Minibinder design against TsaE

The target is the tRNA threonylcarbamoyladenosine biosynthesis protein TsaE from Sulfurihydrogenibium.

Target sequence: MGRIIIKNLEELDKLTKEIAKNLKGNEIILLEGDLGAGKTTFTKYLLKNLGVDEDVTSPTFTVMNQYESPNFDIYHIDMYRVNDIDISDLIGNGLIIIEWPKIEIRCDDCKVIKIKIEPLEDDSRIFEINQ

Starting binder: NPLFLFELRIRVRGRVRRQIFAAPPSELPEQVRQVAAVYGPSVGPARDRDGDRYLRFNPETGELEEITREEAARQ

Computed backbone of the complex, before any changes:
């Protein structure tokens, strides 16, 4: 997908619909960006468009939440507070979304998608998507 | 106080879901209470991933009880 400017939440919804359509349930998405860049908002929209049909509470200190979608499990990991977490049992067994990635991912039979989000002055975001 | 990784298992619609927290061990009862406020009795034992221990919160005493892996699996 390359480099895309997203001007508002409607365009974010369209982007996440397109991404969701192509996910098979064995990918690892690495989300990079500073605080307030939009990583969590992107994740919420992507989960919605994957058919996740529940509100989820995240108590203080949350590192990982698991969600069900109609087609595969989804693991949302936020590494802001930790430097390591063992996810070897998750690889190949669902979609893994990692905010603040701090671990190296080696996966011969899965797809790693790197997404960097940068805010612009007018609430727009630059999404840089590399596969 | 170091942060410990602990895992809660929650039964939702017949399936077990996992949540992992990084917190001081002293925060575990409150974290369990917060999750239980949403899911009720569906919240199973906590696993201390660093020590490979299984802990059950006793709401009557407010204390954590160590249980065996077999006991945790039955929940």

All structures and outcomes here are computed predictions, with no experiment behind them.

Is V35D harmful or helpful?

Prediction: Very harmful, apparently. V35, on the binder's first helix, packs against target P59. With aspartate there, no reliable complex emerges, perhaps because this design cannot accommodate a charge in place of that nonpolar contact. The starting binder remains the baseline.

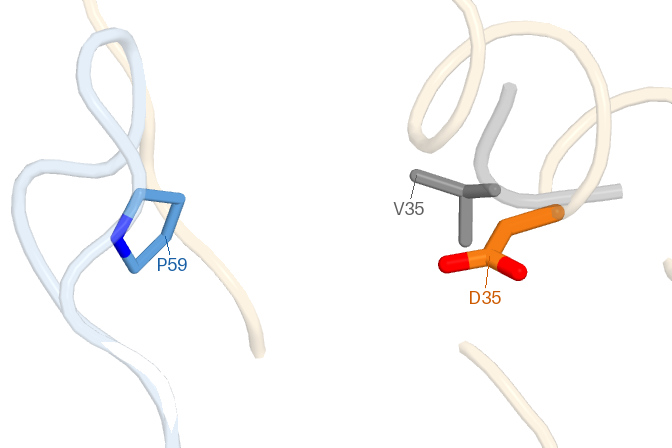
V35D near target P59, with the old side chain gray, the new one orange and target residues blue. Throughout, dashed lines are the polar contacts of just the one model drawn; some don't hold up in repeat predictions, and the text doesn't count them.

Could you tell me whether A46I improves affinity for the target?

Prediction: Yes, modelled affinity improves, and A46I joins the baseline. Neither residue at this third-strand position makes steady target contact, so the benefit is presumably indirect; isoleucine generally suits strands better than alanine. Elsewhere, binder L5 gains packing on target I85 and binder Q19 hydrogen-bonds to target S58, while the binder's R13 loses its salt bridge to target E68 and its F21 and A23 leave target F61.

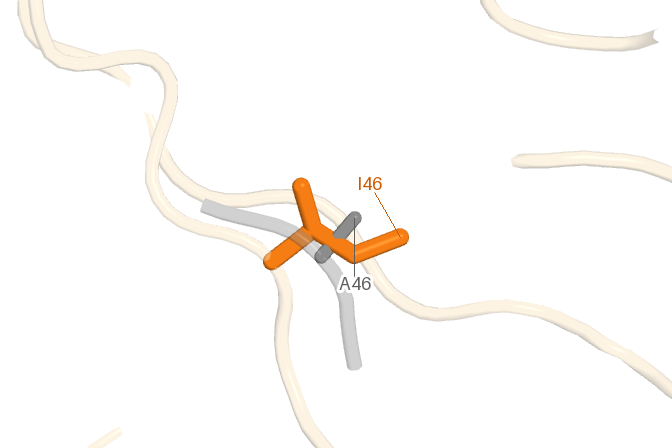
A46I, with no target residue close enough to draw.

Would Q31Y make the binder better?

Prediction: Probably not; it looks unchanged. Q31, on the first helix, only grazes target P59 and F61, whereas tyrosine packs on F61. The aromatic pairing brings no net gain here, and the Q19 bond to target S58 disappears. The baseline stays.

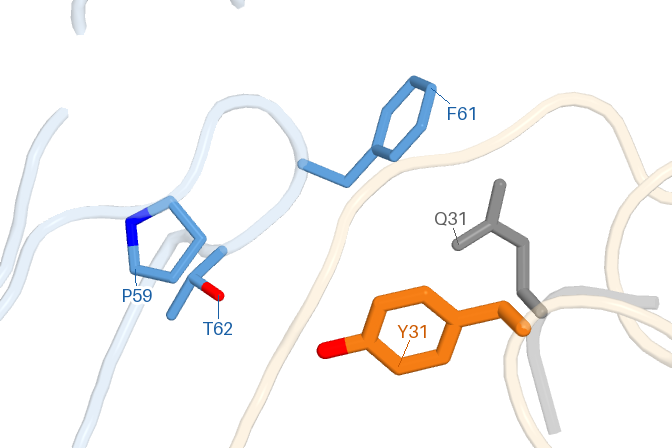
Q31Y beside target P59, F61 and T62.

Is R13Y harmful or helpful?

Prediction: Very harmful, apparently, so the baseline keeps R13. This loop arginine merely brushes target E54, and tyrosine finds no steady partner. Such slight contact hardly explains the drop, though positive charge may matter near this acidic patch. Q19 again loses target S58, but that also happened harmlessly in the previous step.

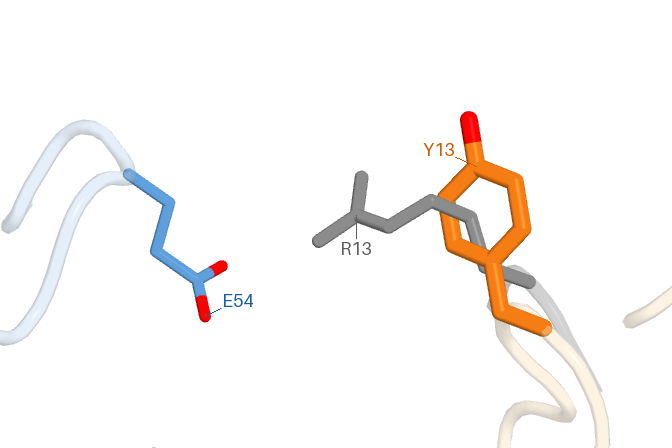
R13Y near target E54.

Could you tell me whether R18L/I20V improves affinity?

Prediction: No, modelled affinity drops sharply, and neither replacement is kept. Both sit on the binder's second strand, whose backbone hydrogen bonds to target V63, M64 and Q66 survive. L18 packs on target M64 and Q66 but gives up arginine's salt bridge to D89. The shorter V20 still packs on target M64 but no longer reaches I85. Either replacement could be responsible.

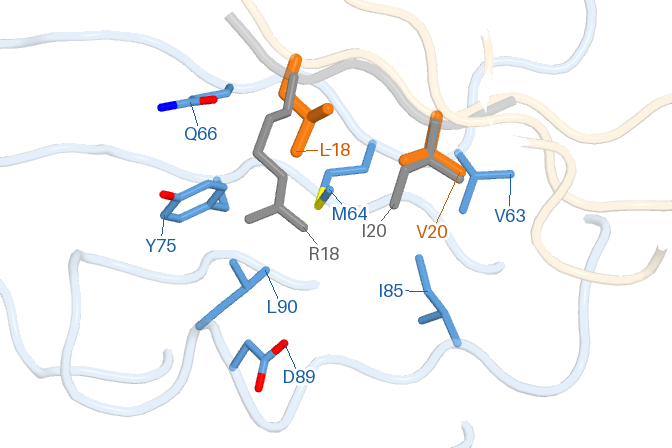
R18L/I20V among target V63, M64, Q66, I85 and D89.

Would R49P make the binder better?

Prediction: Probably not; it looks far worse, and the baseline stands. From a binder loop, R49 hydrogen-bonds to the backbone of target D86. Proline cannot donate that bond, makes no steady contact and may distort the loop. Binder I20 also loses its packing on target I85.

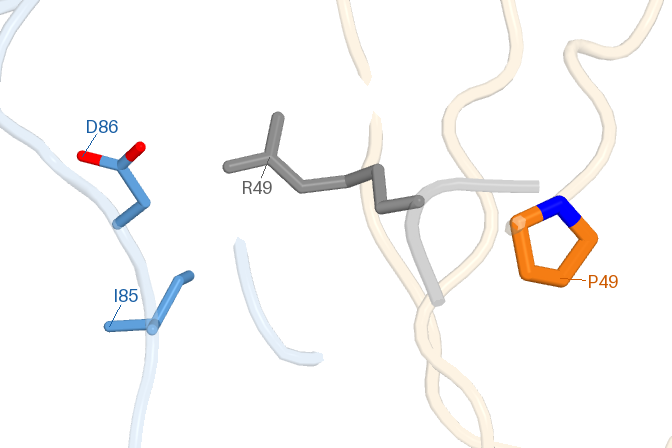
R49P near target I85 and D86.

Is Q31I harmful or helpful?

Prediction: Neither, apparently. Isoleucine turns glutamine's glancing contact into packing on target F61, and binder F21 returns to that ring, while Q19 loses target S58. As with tyrosine, extra packing here seems insufficient by itself. The baseline is unchanged.

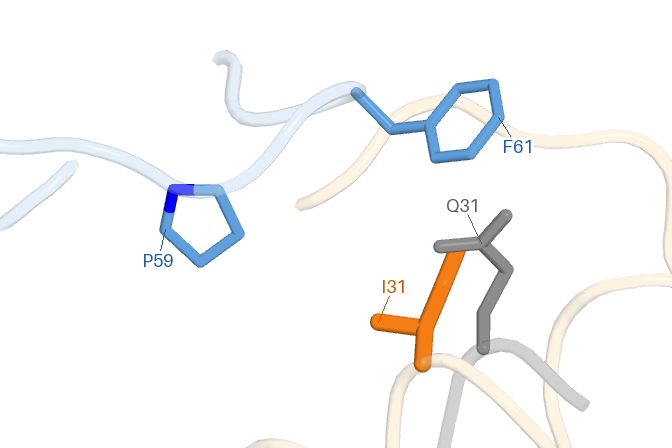
Q31I beside target P59 and F61.

Could you tell me whether Q31Y/V35D improves affinity?

Prediction: Yes, modelled affinity improves, and both replacements join A46I in the baseline. Y31 packs on target F61, while D35 gives up valine's packing on P59 and has no steady partner. Binder F21 regains target F61, and binder L3 and A22 engage target R81, though I20 leaves target I85.

Q31Y alone was neutral, and V35D was very harmful in the starting binder. Aspartate therefore seems to help only in context, perhaps by allowing a shifted fit that Y31 supports.

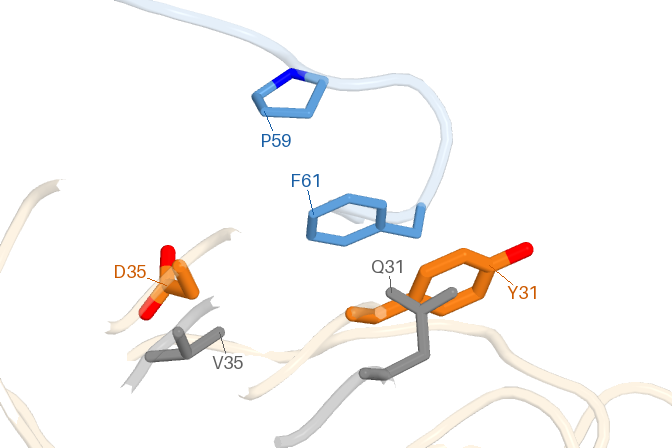
Q31Y/V35D beside target P59 and F61.

Would L5I/Y31Q make the binder better?

Prediction: Probably not; it looks far worse, so both are dropped. On the first strand, I5 packs on target V82 instead of leucine's partner, I85. Q31 loses tyrosine's hold on target F61. Binder A22, Q34 and R49 also lose contacts, despite new packing by I20, F21 and A23. This fits the idea that D35 needs Y31, but L5I may share the blame.

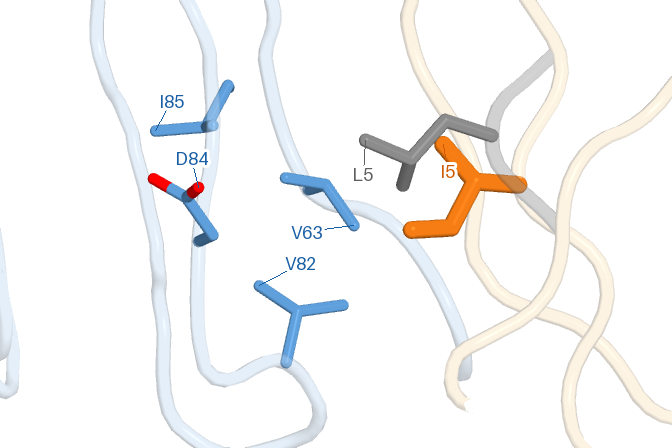
L5I among target V63, V82, D84 and I85.

Is Q19R harmful or helpful?

Prediction: Helpful, apparently, and Q19R enters the baseline. On the second strand, glutamine hydrogen-bonds to target N65. Arginine keeps that partner and also bonds to and packs on T62, probably thanks to its longer reach and extra donors. Binder L5, D35 and Y39 gain packing on target V63, F61 and P59, respectively.

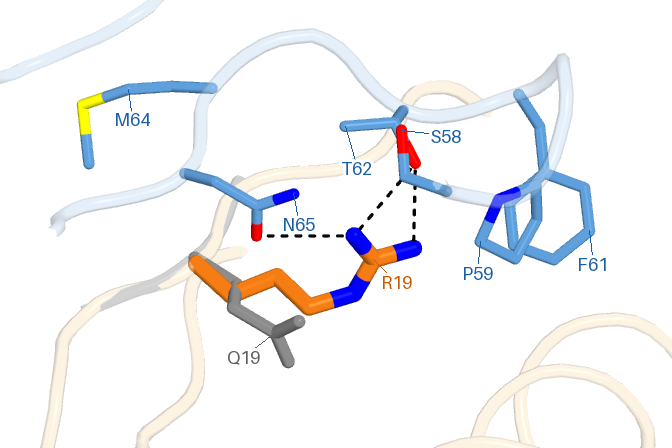
Q19R near target F61, T62 and N65.

Could you tell me whether R18E/D35P improves affinity?

Prediction: No, modelled affinity falls steeply, and no dependable complex forms. R18 had packed on target Q66 and paired with D89, which glutamate would likely repel. D35 had packed on target F61, and proline could disrupt its helix. The two effects cannot be separated, and the baseline stays.

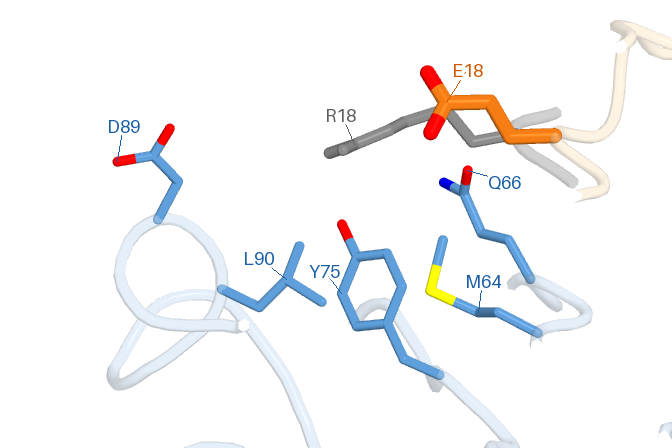
R18E near target M64, Q66 and D89.

Would Y31H make the binder better?

Prediction: Probably not; it looks far worse, with no trustworthy placement on the target. Histidine's smaller, more polar ring may fail to reproduce tyrosine's packing on target F61. Position 31 was tolerant alongside V35, but the current baseline seems to depend on Y31, which it keeps.

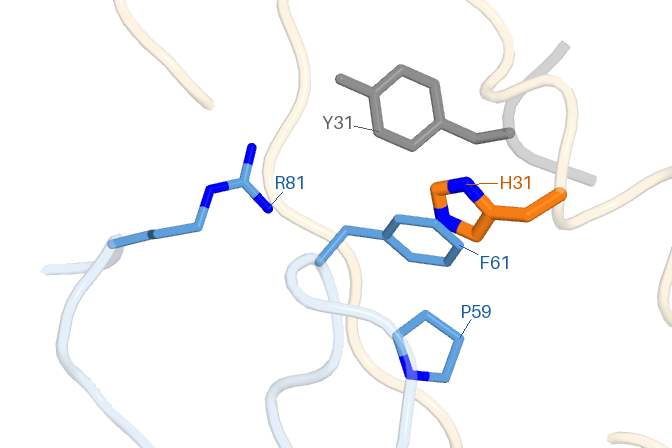
Y31H, laid onto the earlier design's pose, near target P59, F61 and R81.

Is Y39F harmful or helpful?

Prediction: Neither, apparently. Both rings pack on target P59 from the binder's first helix, suggesting that the hydroxyl contributes little. The baseline retains Y39.

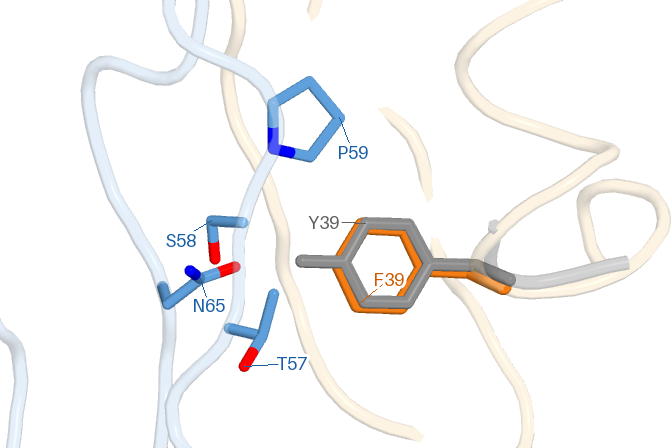
Y39F near target T57, S58, P59 and N65.

Could you tell me whether R15K improves affinity?

Prediction: No, modelled affinity holds steady. Lysine preserves this second-strand position's salt bridge to target E68 and adds packing against it, so either positive side chain seems adequate. The baseline retains R15.

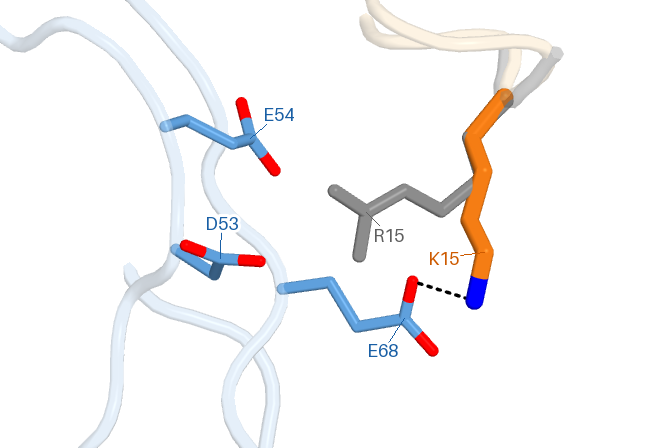
R15K near target D53, E54 and E68.

Would D35M make the binder better?

Prediction: Probably not; it looks far worse, and D35 stays. Aspartate packs on target F61, whereas methionine, though more hydrophobic, makes no steady contact. Binder I20 regains target I85, but the binder's L3, L5 and R13 lose their packing or salt bridge with target R81, V63 and D53. The longer side chain may unsettle the overall fit.

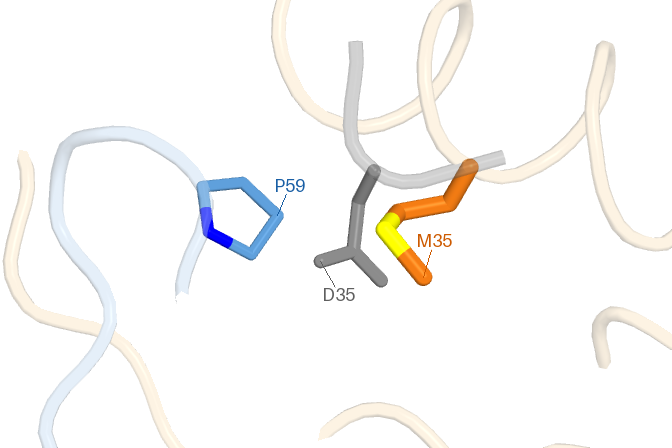
D35M near target P59, with the old binder laid onto the new pose.

Is R17K/R19S harmful or helpful?

Prediction: Very harmful, apparently; no credible complex remains, and neither replacement is kept. On the second strand, R17 had paired with target E54, bonded to the Q66 backbone and packed on Q66 and Y67. Lysine keeps the charge but offers fewer hydrogen bonds, while serine is probably too short to bridge target T62 and N65 as R19 did. Their separate costs are unknown.

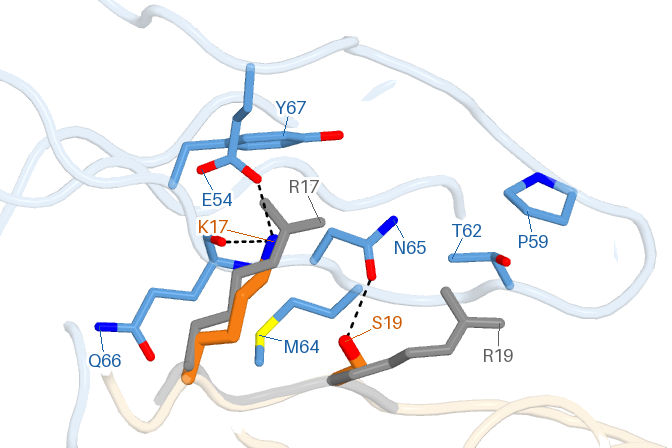
R17K/R19S near target E54, T62, N65, Q66 and Y67.

The best design carries Q19R/Q31Y/V35D/A46I. It is predicted to be far better than the start, with a confidently modelled interface.

Final binder: NPLFLFELRIRVRGRVRRRIFAAPPSELPEYVRQDAAVYGPSVGPIRDRDGDRYLRFNPETGELEEITREEAARQ

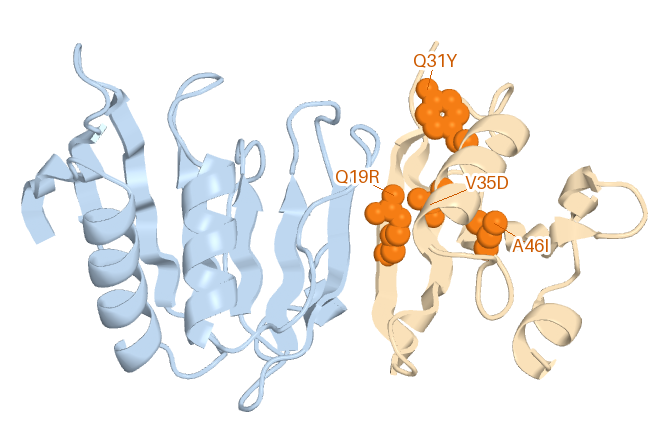
The final complex, with the target pale blue, the binder pale orange and changed side chains as orange spheres.

What does this target want from a binder?

The predictions favor a strand that pairs, through binder positions 18, 20 and 22, with the target backbone from F61 to Q66. They favor positive side chains facing the target's acidic residues: R13 at D53, R15 or K15 at E68, R17 at E54 and R18 at D89. Binder R19 bridges target T62 and N65, and binder R49 reaches the D86 backbone.

The favored packing places binder L5 and I20 on target V63, binder F21 and Y31 on target F61, and tyrosine or phenylalanine at binder position 39 on target P59. Isoleucine at 46 appears to help indirectly, and D35 is favored only in company with Y31.

The predictions argue against tyrosine at 13, proline at 49 and, in the final setting, histidine at 31 or methionine at 35. Replacing R17 or R18 also looks risky, although each was changed only alongside another replacement.